# Editing a nanobody against a Pseudomonas immunity protein

We start with a nanobody of 119 residues, modelled with its three binding loops, the CDRs, and part of its framework against a largely helical surface. That surface belongs to our target, an immunity protein from Pseudomonas, or possibly one domain of it.

Here is the target: MSNINDIVNSESPRDVVLFIVRNKSISYPMLDRLYNRNGWVNIGNNLELLKLVHNMRLEGLIDNSDGGIKKGPNWKEPAFMAENKYTLE

And here is the starting design: DVQLVESGGGLVQAGGSLRLSCAASGFTSRNQIDTWGRQAPGKGREWVSGIETNEGFTAYASSVKGRFTISRDNAKNTLYLQMNNLKPEDTALYYCARLDSDSGGKEYWGQGTQVTVSS

Folding the sequences together gives this model.
């Protein structure tokens, strides 16, 4: 069974966010903490993470209008899920 | 016609506080990220903090987290940086910037305001 840290280290931050919000919400501070404890892999720093989340909202991939980050109207499954790359349950 | 103007810099003793302001004019978009950056003499540019417009999510560089607070007054179209417990290492030219998503992601920059922290 794969854990979220394996996915964070292996996938783009965009795909990680899509994965996390597939069936729940995450607060931005928790997303920041997730990347901080993984050494800001693939994103560089929390300002770039803020820019990513902002841009994903504009594309409709996520919705953050009610106090968290959740699935947006244009959400799409990240490719690694369709490819069954990880043991998710 | 778009303009960002910083103010509030100055000389302060270590441990002191300053509040920087960045007045924005000429913008019509509400979809943006506002940031503070800084540059010390002879060093590269360092981002400091950012805030996005929708839920007001904030980000901070680790060197300032817990000491600096970014905020916005939407009615005045003004960005603030409250800087507490200042250290000599915070000495720099502080500038604001705006990423305006309605203009295709164009970045706009202010001229900067000098902050000098004496030991």
């Amino acid at each position: 069974m794969s854990n979220i840290n394996d996915i964070v280290n292996s996938e783009s931050p965009r795909d990680v966010v899509l994965f996390i919000v597939r069936n729940k919400s995450i607060s931005y501070p928790m997303l920041d903490r997730l990347y901080n404890r993984n050494g800001w892999v693939n994103i560089g720093n929390n300002l770039e993470l803020l820019k990513l989340v902002h841009n994903m909202r504009l594309e409709g991939l996520i919705d953050n209008s009610d106090g968290g980050i959740k699935k947006g109207p244009n959400w799409k499954e990240p490719a690694f899920m369709a490819e069954n790359k990880y043991t998710l349950e | 016609d778009v303009q960002l103007v910083e103010s509030g810099g100055g000389l302060v003793q270590a441990g002191g506080s300053l509040r920087l302001s960045c007045a924005a004019s000429g913008f019509t978009s509400r979809n943006q990220i506002d940031t503070w950056g800084r540059q010390a003499p002879g060093k590269g540019r360092e981002w400091v903090s950012g805030i996005e417009t929708n839920e007001g999510f904030t980000a901070y560089a680790s060197s300032v987290k817990g000491r600096f607070t970014i905020s916005r007054d939407n009615a005045k179209n003004t960005l603030y940086l409250q800087m507490n417990n200042l250290k000599p290492e915070d000495t720099a030219l502080y500038y604001c910037a705006r990423l305006d998503s309605d203009s295709g992601g164009k970045e706009y920059w202010g001229q900067g305001t000098q902050v000098t922290v004496s030991s």

All the structures and binding effects we discuss are computed, and none is measured. Numbering runs sequentially along each chain, without an antibody scheme.

In CDR1, binder N31 rests on target L58, I33 on target L50, K51 and H54, and T35 on target L47. In CDR2, binder N54 meets target R57, E55 lies along a target loop, F57 sits between that loop and the helices, and A59 touches target N46 and L50. From CDR3, S101 hydrogen-bonds to target H54, and the framework joins in through W47, Y60 and K65. Each design is made from the best so far, which we call the current lead.

1. We begin with F57N in CDR2, where the phenylalanine nestles against target Y28, V53, N64 and I69. If this edit is applied, predicted binding goes down, and the starting design remains the current lead. The variant cannot be placed on the target with confidence. A small, polar amide is probably a poor substitute for a ring among these mostly hydrophobic neighbours.

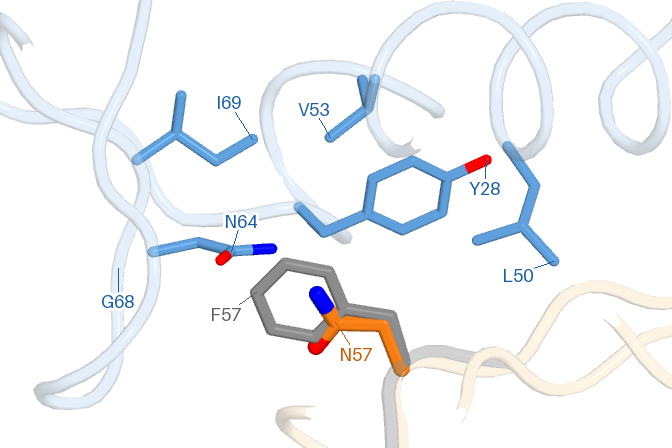
F57N laid onto the earlier pose, with the old side chain gray, the new one orange, and target Y28, L50, V53, N64, G68 and I69 blue. Only one of the repeated predictions is pictured each time, with dashes for its possible hydrogen bonds; only those that persist from model to model count as bonds in the text.

2. E55A shortens a CDR2 glutamate that lies against target N64 and S65. This edit makes for a better predicted binder, and the design becomes the current lead. Alanine keeps the contact with target N64 and gives up S65. The glutamate had no salt bridge, so removing it may spare the cost of drawing an unpaired charge partly out of water.

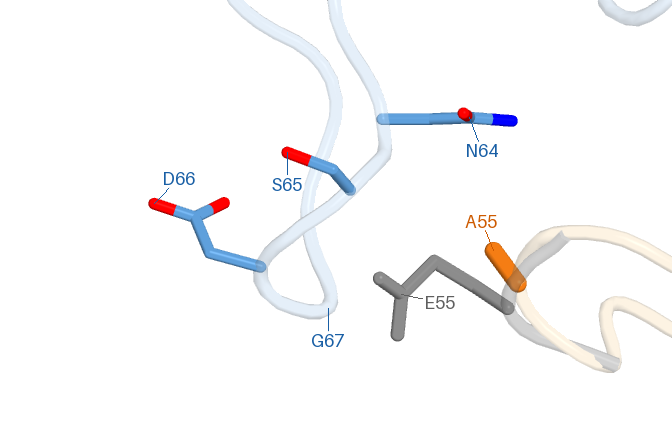
E55A beside target N64, S65, D66 and G67.

3. I33R changes the CDR1 isoleucine that lies across target L50, K51 and H54. The prediction places it far below the current lead, so isoleucine stays. No reliable binding position emerges. Arginine likely fits badly where a compact hydrophobic group met the helix, and its positive charge may be repelled by target K51.

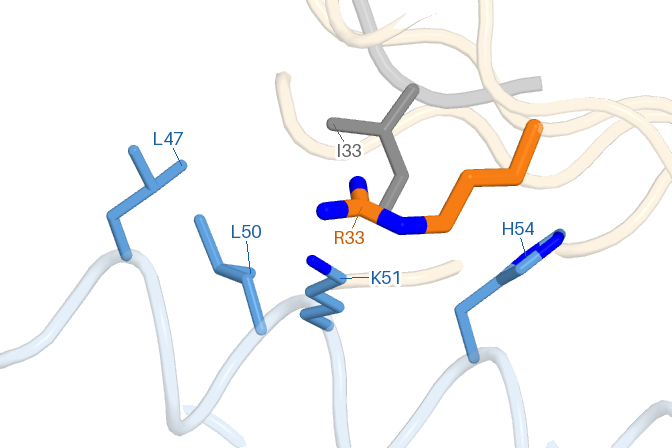
I33R with target L47, L50, K51 and H54.

4. Next door in CDR1 is Q32Y, at a glutamine that only grazes target H54. With this edit applied, computed binding goes up, and we carry it forward. Tyrosine is just as lightly in touch with that histidine, so the contacts do not explain the gain.

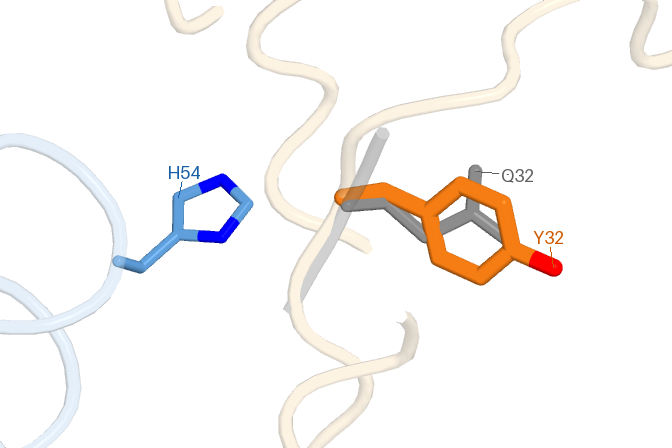
Q32Y near target H54.

5. E52D shortens a CDR2 glutamate that, in the current lead, rests on target L50 and H54, hydrogen-bonds to that histidine and forms a salt bridge with target R57. The edit makes for an essentially unchanged binder in the prediction, and we keep glutamate. Aspartate only brushes target L50, H54 and N64, and binder Y60 loses its backbone hydrogen bond to target N46. Apparently these particular contacts are dispensable, at least while the residue stays acidic.

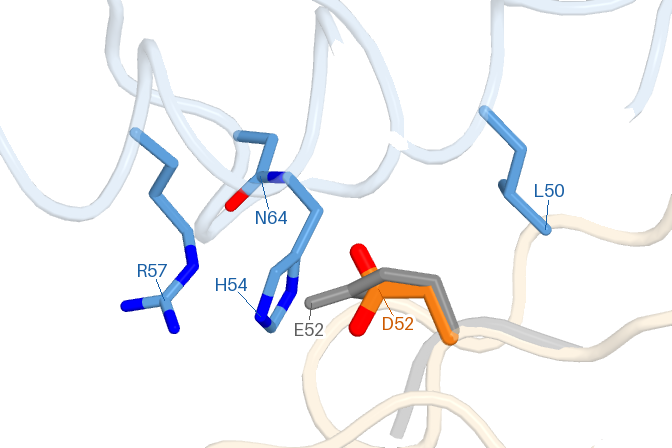
E52D with target L50, H54, R57 and N64.

6. This design pairs Y32S in CDR1 with S101H in CDR3. The tyrosine skims target H54, and the serine hydrogen-bonds to it. The calculation puts the pair far below the current lead, and neither edit is kept. The binder has no dependable pose. Losing the ring or crowding the target histidine could be responsible, but we cannot separate the two.

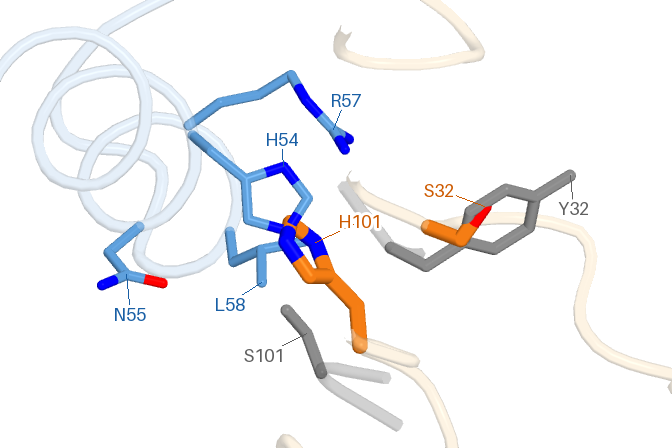
S101H and Y32S laid onto the earlier pose, with target H54, N55, R57 and L58.

7. T53S and N54S come together in CDR2. Binder T53 has no consistent target contact, while N54 leans on target R57 and hydrogen-bonds to target N64. If both are applied, predicted binding rises, and this becomes the current lead. Binder S54 keeps the asparagine's contacts and S53 just reaches target H54, while binder E52 loses its packing against that histidine and its salt bridge to target R57. Smaller side chains may let the loop settle more comfortably, though neither edit can take the credit alone.

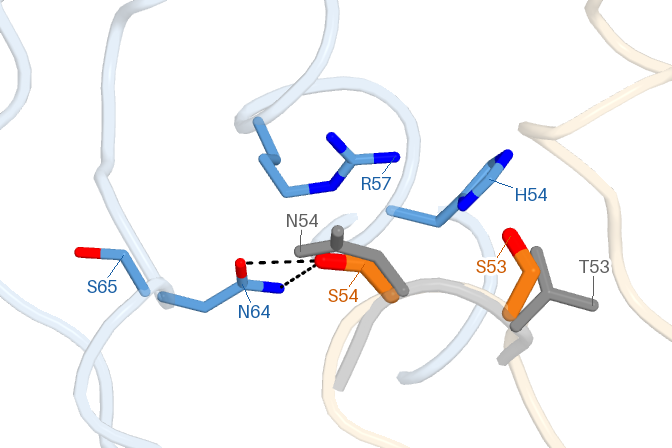
N54S and T53S with target H54, R57, N64 and S65.

8. N31M replaces a CDR1 asparagine that now hydrogen-bonds to target R57 and rests on target L58. This makes for a worse modelled binder, so asparagine stays. Methionine lies against target H54 and L58 without the hydrogen bond. Binder S54 also comes off target R57, and binder Y60 loses its bond to target N46. The added hydrophobic contact seems not to repay those losses.

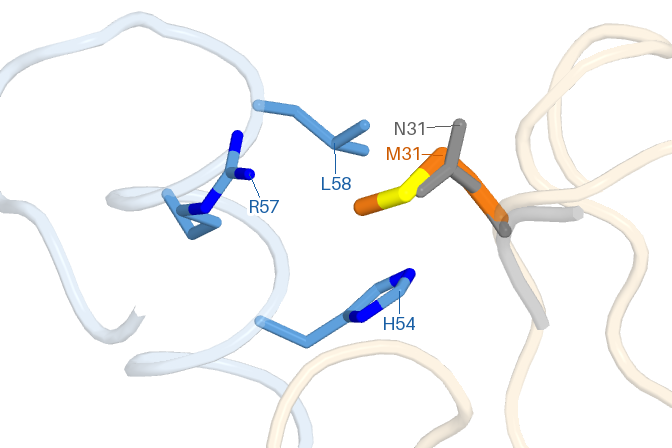
N31M with target H54, R57 and L58.

9. N31D edits the same asparagine, alongside T58I at a CDR2 threonine that lightly touches target Y28 and L50. The prediction ranks this design far below the current lead, and we drop both edits. Yet binder D31 forms a salt bridge with target R57 and still meets L58, and binder E52 regains its bonds to target H54 and R57. Binder I58 grazes only target Y28, and W47 comes away from target N45. The contacts do not explain so large a fall, and either edit could cause it.

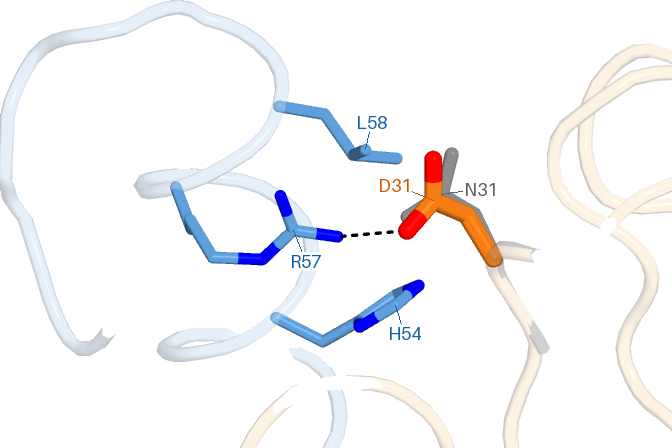
N31D with target H54, R57 and L58.

10. T35K changes a CDR1 threonine that by now only brushes target L47. If we apply it, expected binding drops steeply, so threonine stays. Lysine finds no lasting contact with the target. Perhaps a long, charged side chain is hard to accommodate beside that leucine or within the nanobody itself.

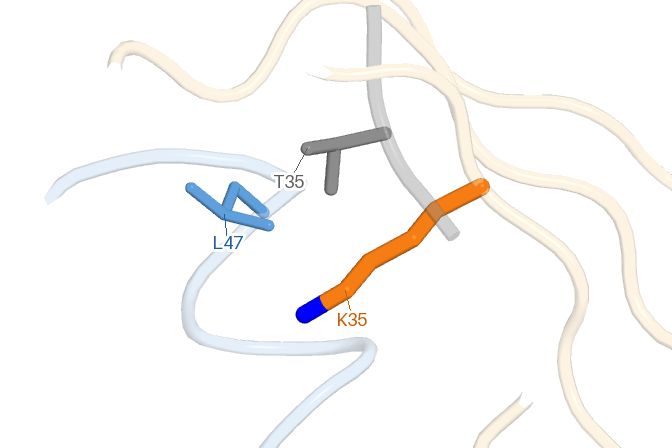
T35K near target L47.

11. F57Y adds a hydroxyl to the CDR2 ring that now touches target Y28, V53, N64, G67, G68 and I69. It makes for a binder of about the same predicted strength, and we retain phenylalanine. Tyrosine covers much the same patch, trading target G68 for L50, and hydrogen-bonds to the backbone of target G67. Binder T35 also closes on target L47, and E52 on target H54. Set beside F57N, this suggests that the ring is what matters.

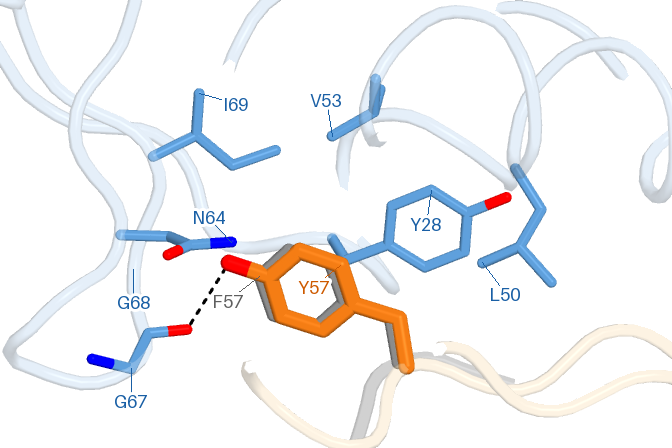
F57Y among target Y28, L50, V53, N64, G67, G68 and I69.

12. E52N puts a neutral amide in place of the CDR2 glutamate, which at this stage rests on target L50. The calculation places it far below the current lead, and it is set aside. The pose shifts, the asparagine meets target L47, and binder W47 loses target N45. Since the similarly sized aspartate is tolerated in an earlier lead, negative charge may matter here more than length.

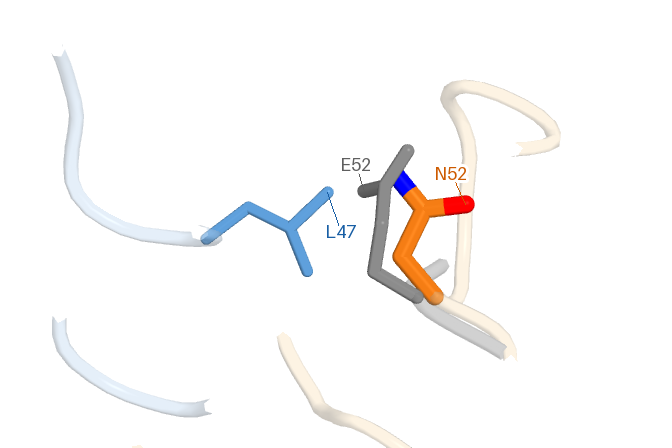
E52N near target L47, with the old binder laid onto the new pose.

13. S54I in CDR2 comes with S101Y in CDR3. Binder S54 touches target R57 and hydrogen-bonds to target N64, while S101 hydrogen-bonds to target H54. With both applied, predicted binding stays about flat, and the current lead stands. The isoleucine meets target H54, and the tyrosine spreads over target H54, N55 and L58. Both serines' hydrogen bonds disappear, as do those from binder N31 and Y60, while binder E52 gains one to target H54. New packing may roughly offset the lost bonds.

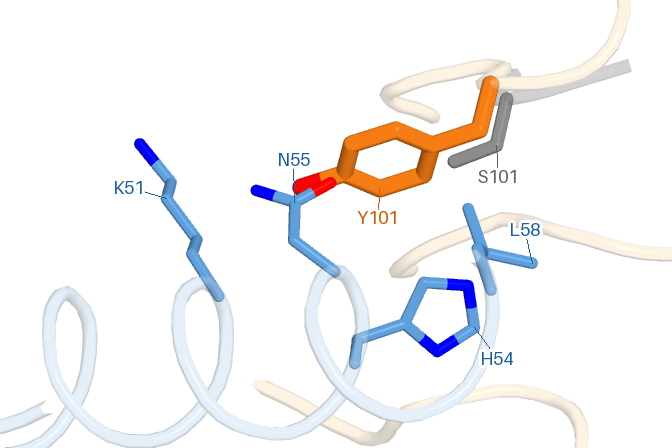
S101Y with target K51, H54, N55 and L58.

14. S101F, on its own, replaces that CDR3 serine bonded to target H54. This makes for a far worse predicted binder, and we keep serine. Phenylalanine lies on target H54 and L58, but its ring offers no hydrogen bond. Bulk alone is an unlikely explanation, given the tyrosine in the previous design. A hydroxyl may suit this partly polar spot, although that tyrosine shows no hydrogen bond and comes with a second edit.

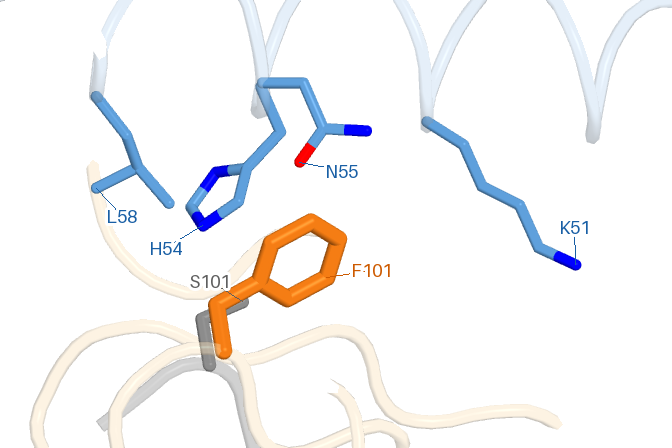
S101F with target K51, H54, N55 and L58.

15. G50I adds a branched side chain at a CDR2 glycine in glancing contact with target L47 and L50. Modelling puts it far below the current lead, so glycine stays. We get no trustworthy pose. Isoleucine suits leucines chemically, so the likely trouble is a lack of room between the two proteins.

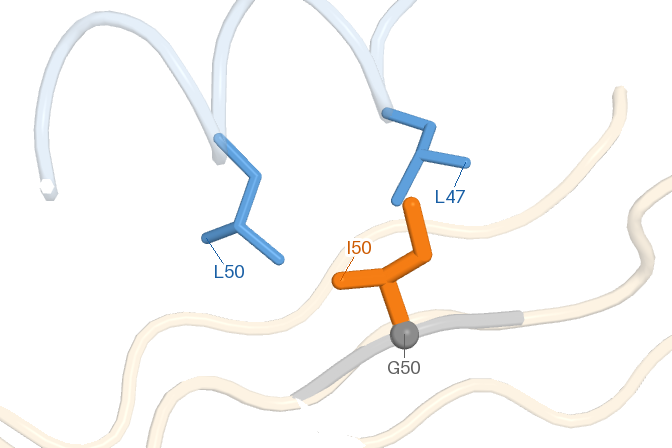
G50I laid onto the earlier pose, with target L47 and L50.

16. A55Y and S101V change the CDR2 alanine resting on target N64 and the CDR3 serine bonded to target H54. If both are applied, computed binding falls sharply, and neither goes forward. The binder's placement becomes uncertain. Tyrosine may crowd the target loop, and valine lacks serine's hydroxyl, but this design cannot tell us which matters.

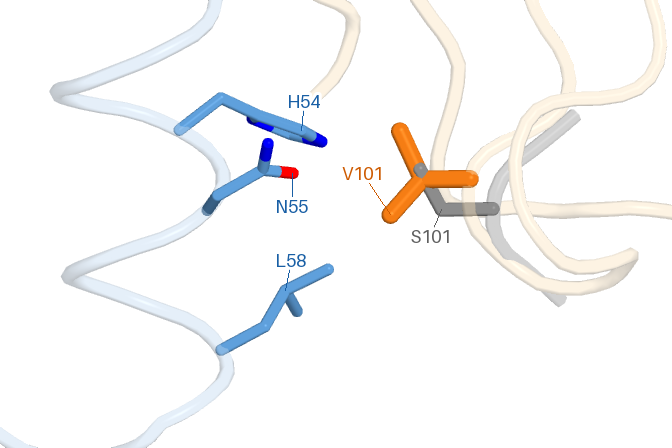
S101V with target H54, N55 and L58.

17. Now S54I appears alone, at the CDR2 serine that touches target R57 and hydrogen-bonds to target N64. It makes for a binder predicted to be about as strong, and the current lead is unchanged. Isoleucine keeps the contact with target R57 and loses the hydrogen bond, which therefore seems dispensable. This also suggests that S101Y is roughly neutral when paired with it.

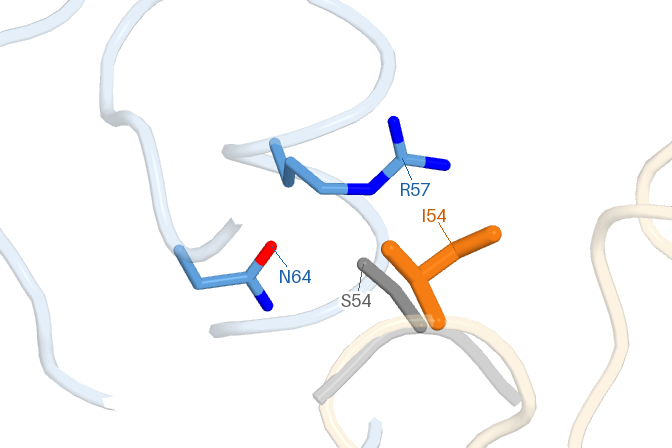
S54I with target R57 and N64.

18. G50A adds a methyl group at the CDR2 glycine that skims target L47 and L50. The prediction places it about level with the current lead, and glycine is retained. Alanine touches those leucines just as lightly, while binder S54 gains a hydrogen bond to target R57 and I33 loses target L50. Taken with G50I, this suggests room for a methyl but not for a bulky branch.

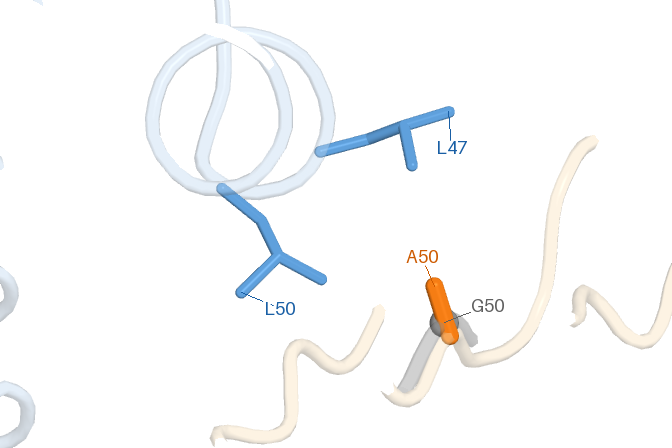
G50A with target L47 and L50.

The best design overall is therefore design 7, which carries Q32Y, T53S, N54S and E55A. It is predicted to bind far better than the start, with a confidently modelled interface.

Here is its sequence: DVQLVESGGGLVQAGGSLRLSCAASGFTSRNYIDTWGRQAPGKGREWVSGIESSAGFTAYASSVKGRFTISRDNAKNTLYLQMNNLKPEDTALYYCARLDSDSGGKEYWGQGTQVTVSS

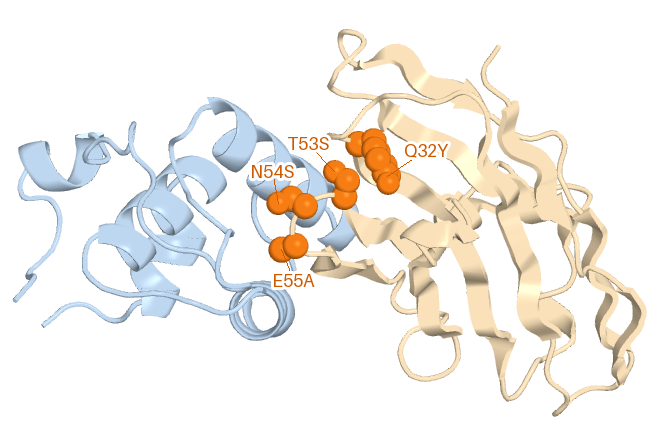
The whole final complex, with the target pale blue, the binder pale orange and the side chains that differ from the start as orange spheres.

So what does this target want? The predictions favor a compact hydrophobic side chain at binder position 33, against target L50, K51 and H54, and an aromatic ring at binder position 57, against target Y28, V53 and I69. Around these, they favor binder N31 bonding to target R57, S101 bonding to target H54, and an acidic residue at position 52. The modelled interface also uses binder W47, A59 and Y60 around target N46, and a salt bridge from binder K65 to target D32, though no edit tests these.

Elsewhere on the binder, the predictions favor tyrosine at 32, alanine at 55 and serines together at 53 and 54, with isoleucine tolerated at 54. They argue against long, positively charged side chains at 33 and 35, a bulky branch at 50, asparagine at 52 or 57, methionine at 31 and phenylalanine at 101. On this surface, an extra hydrogen bond or salt bridge is no guarantee of better predicted binding.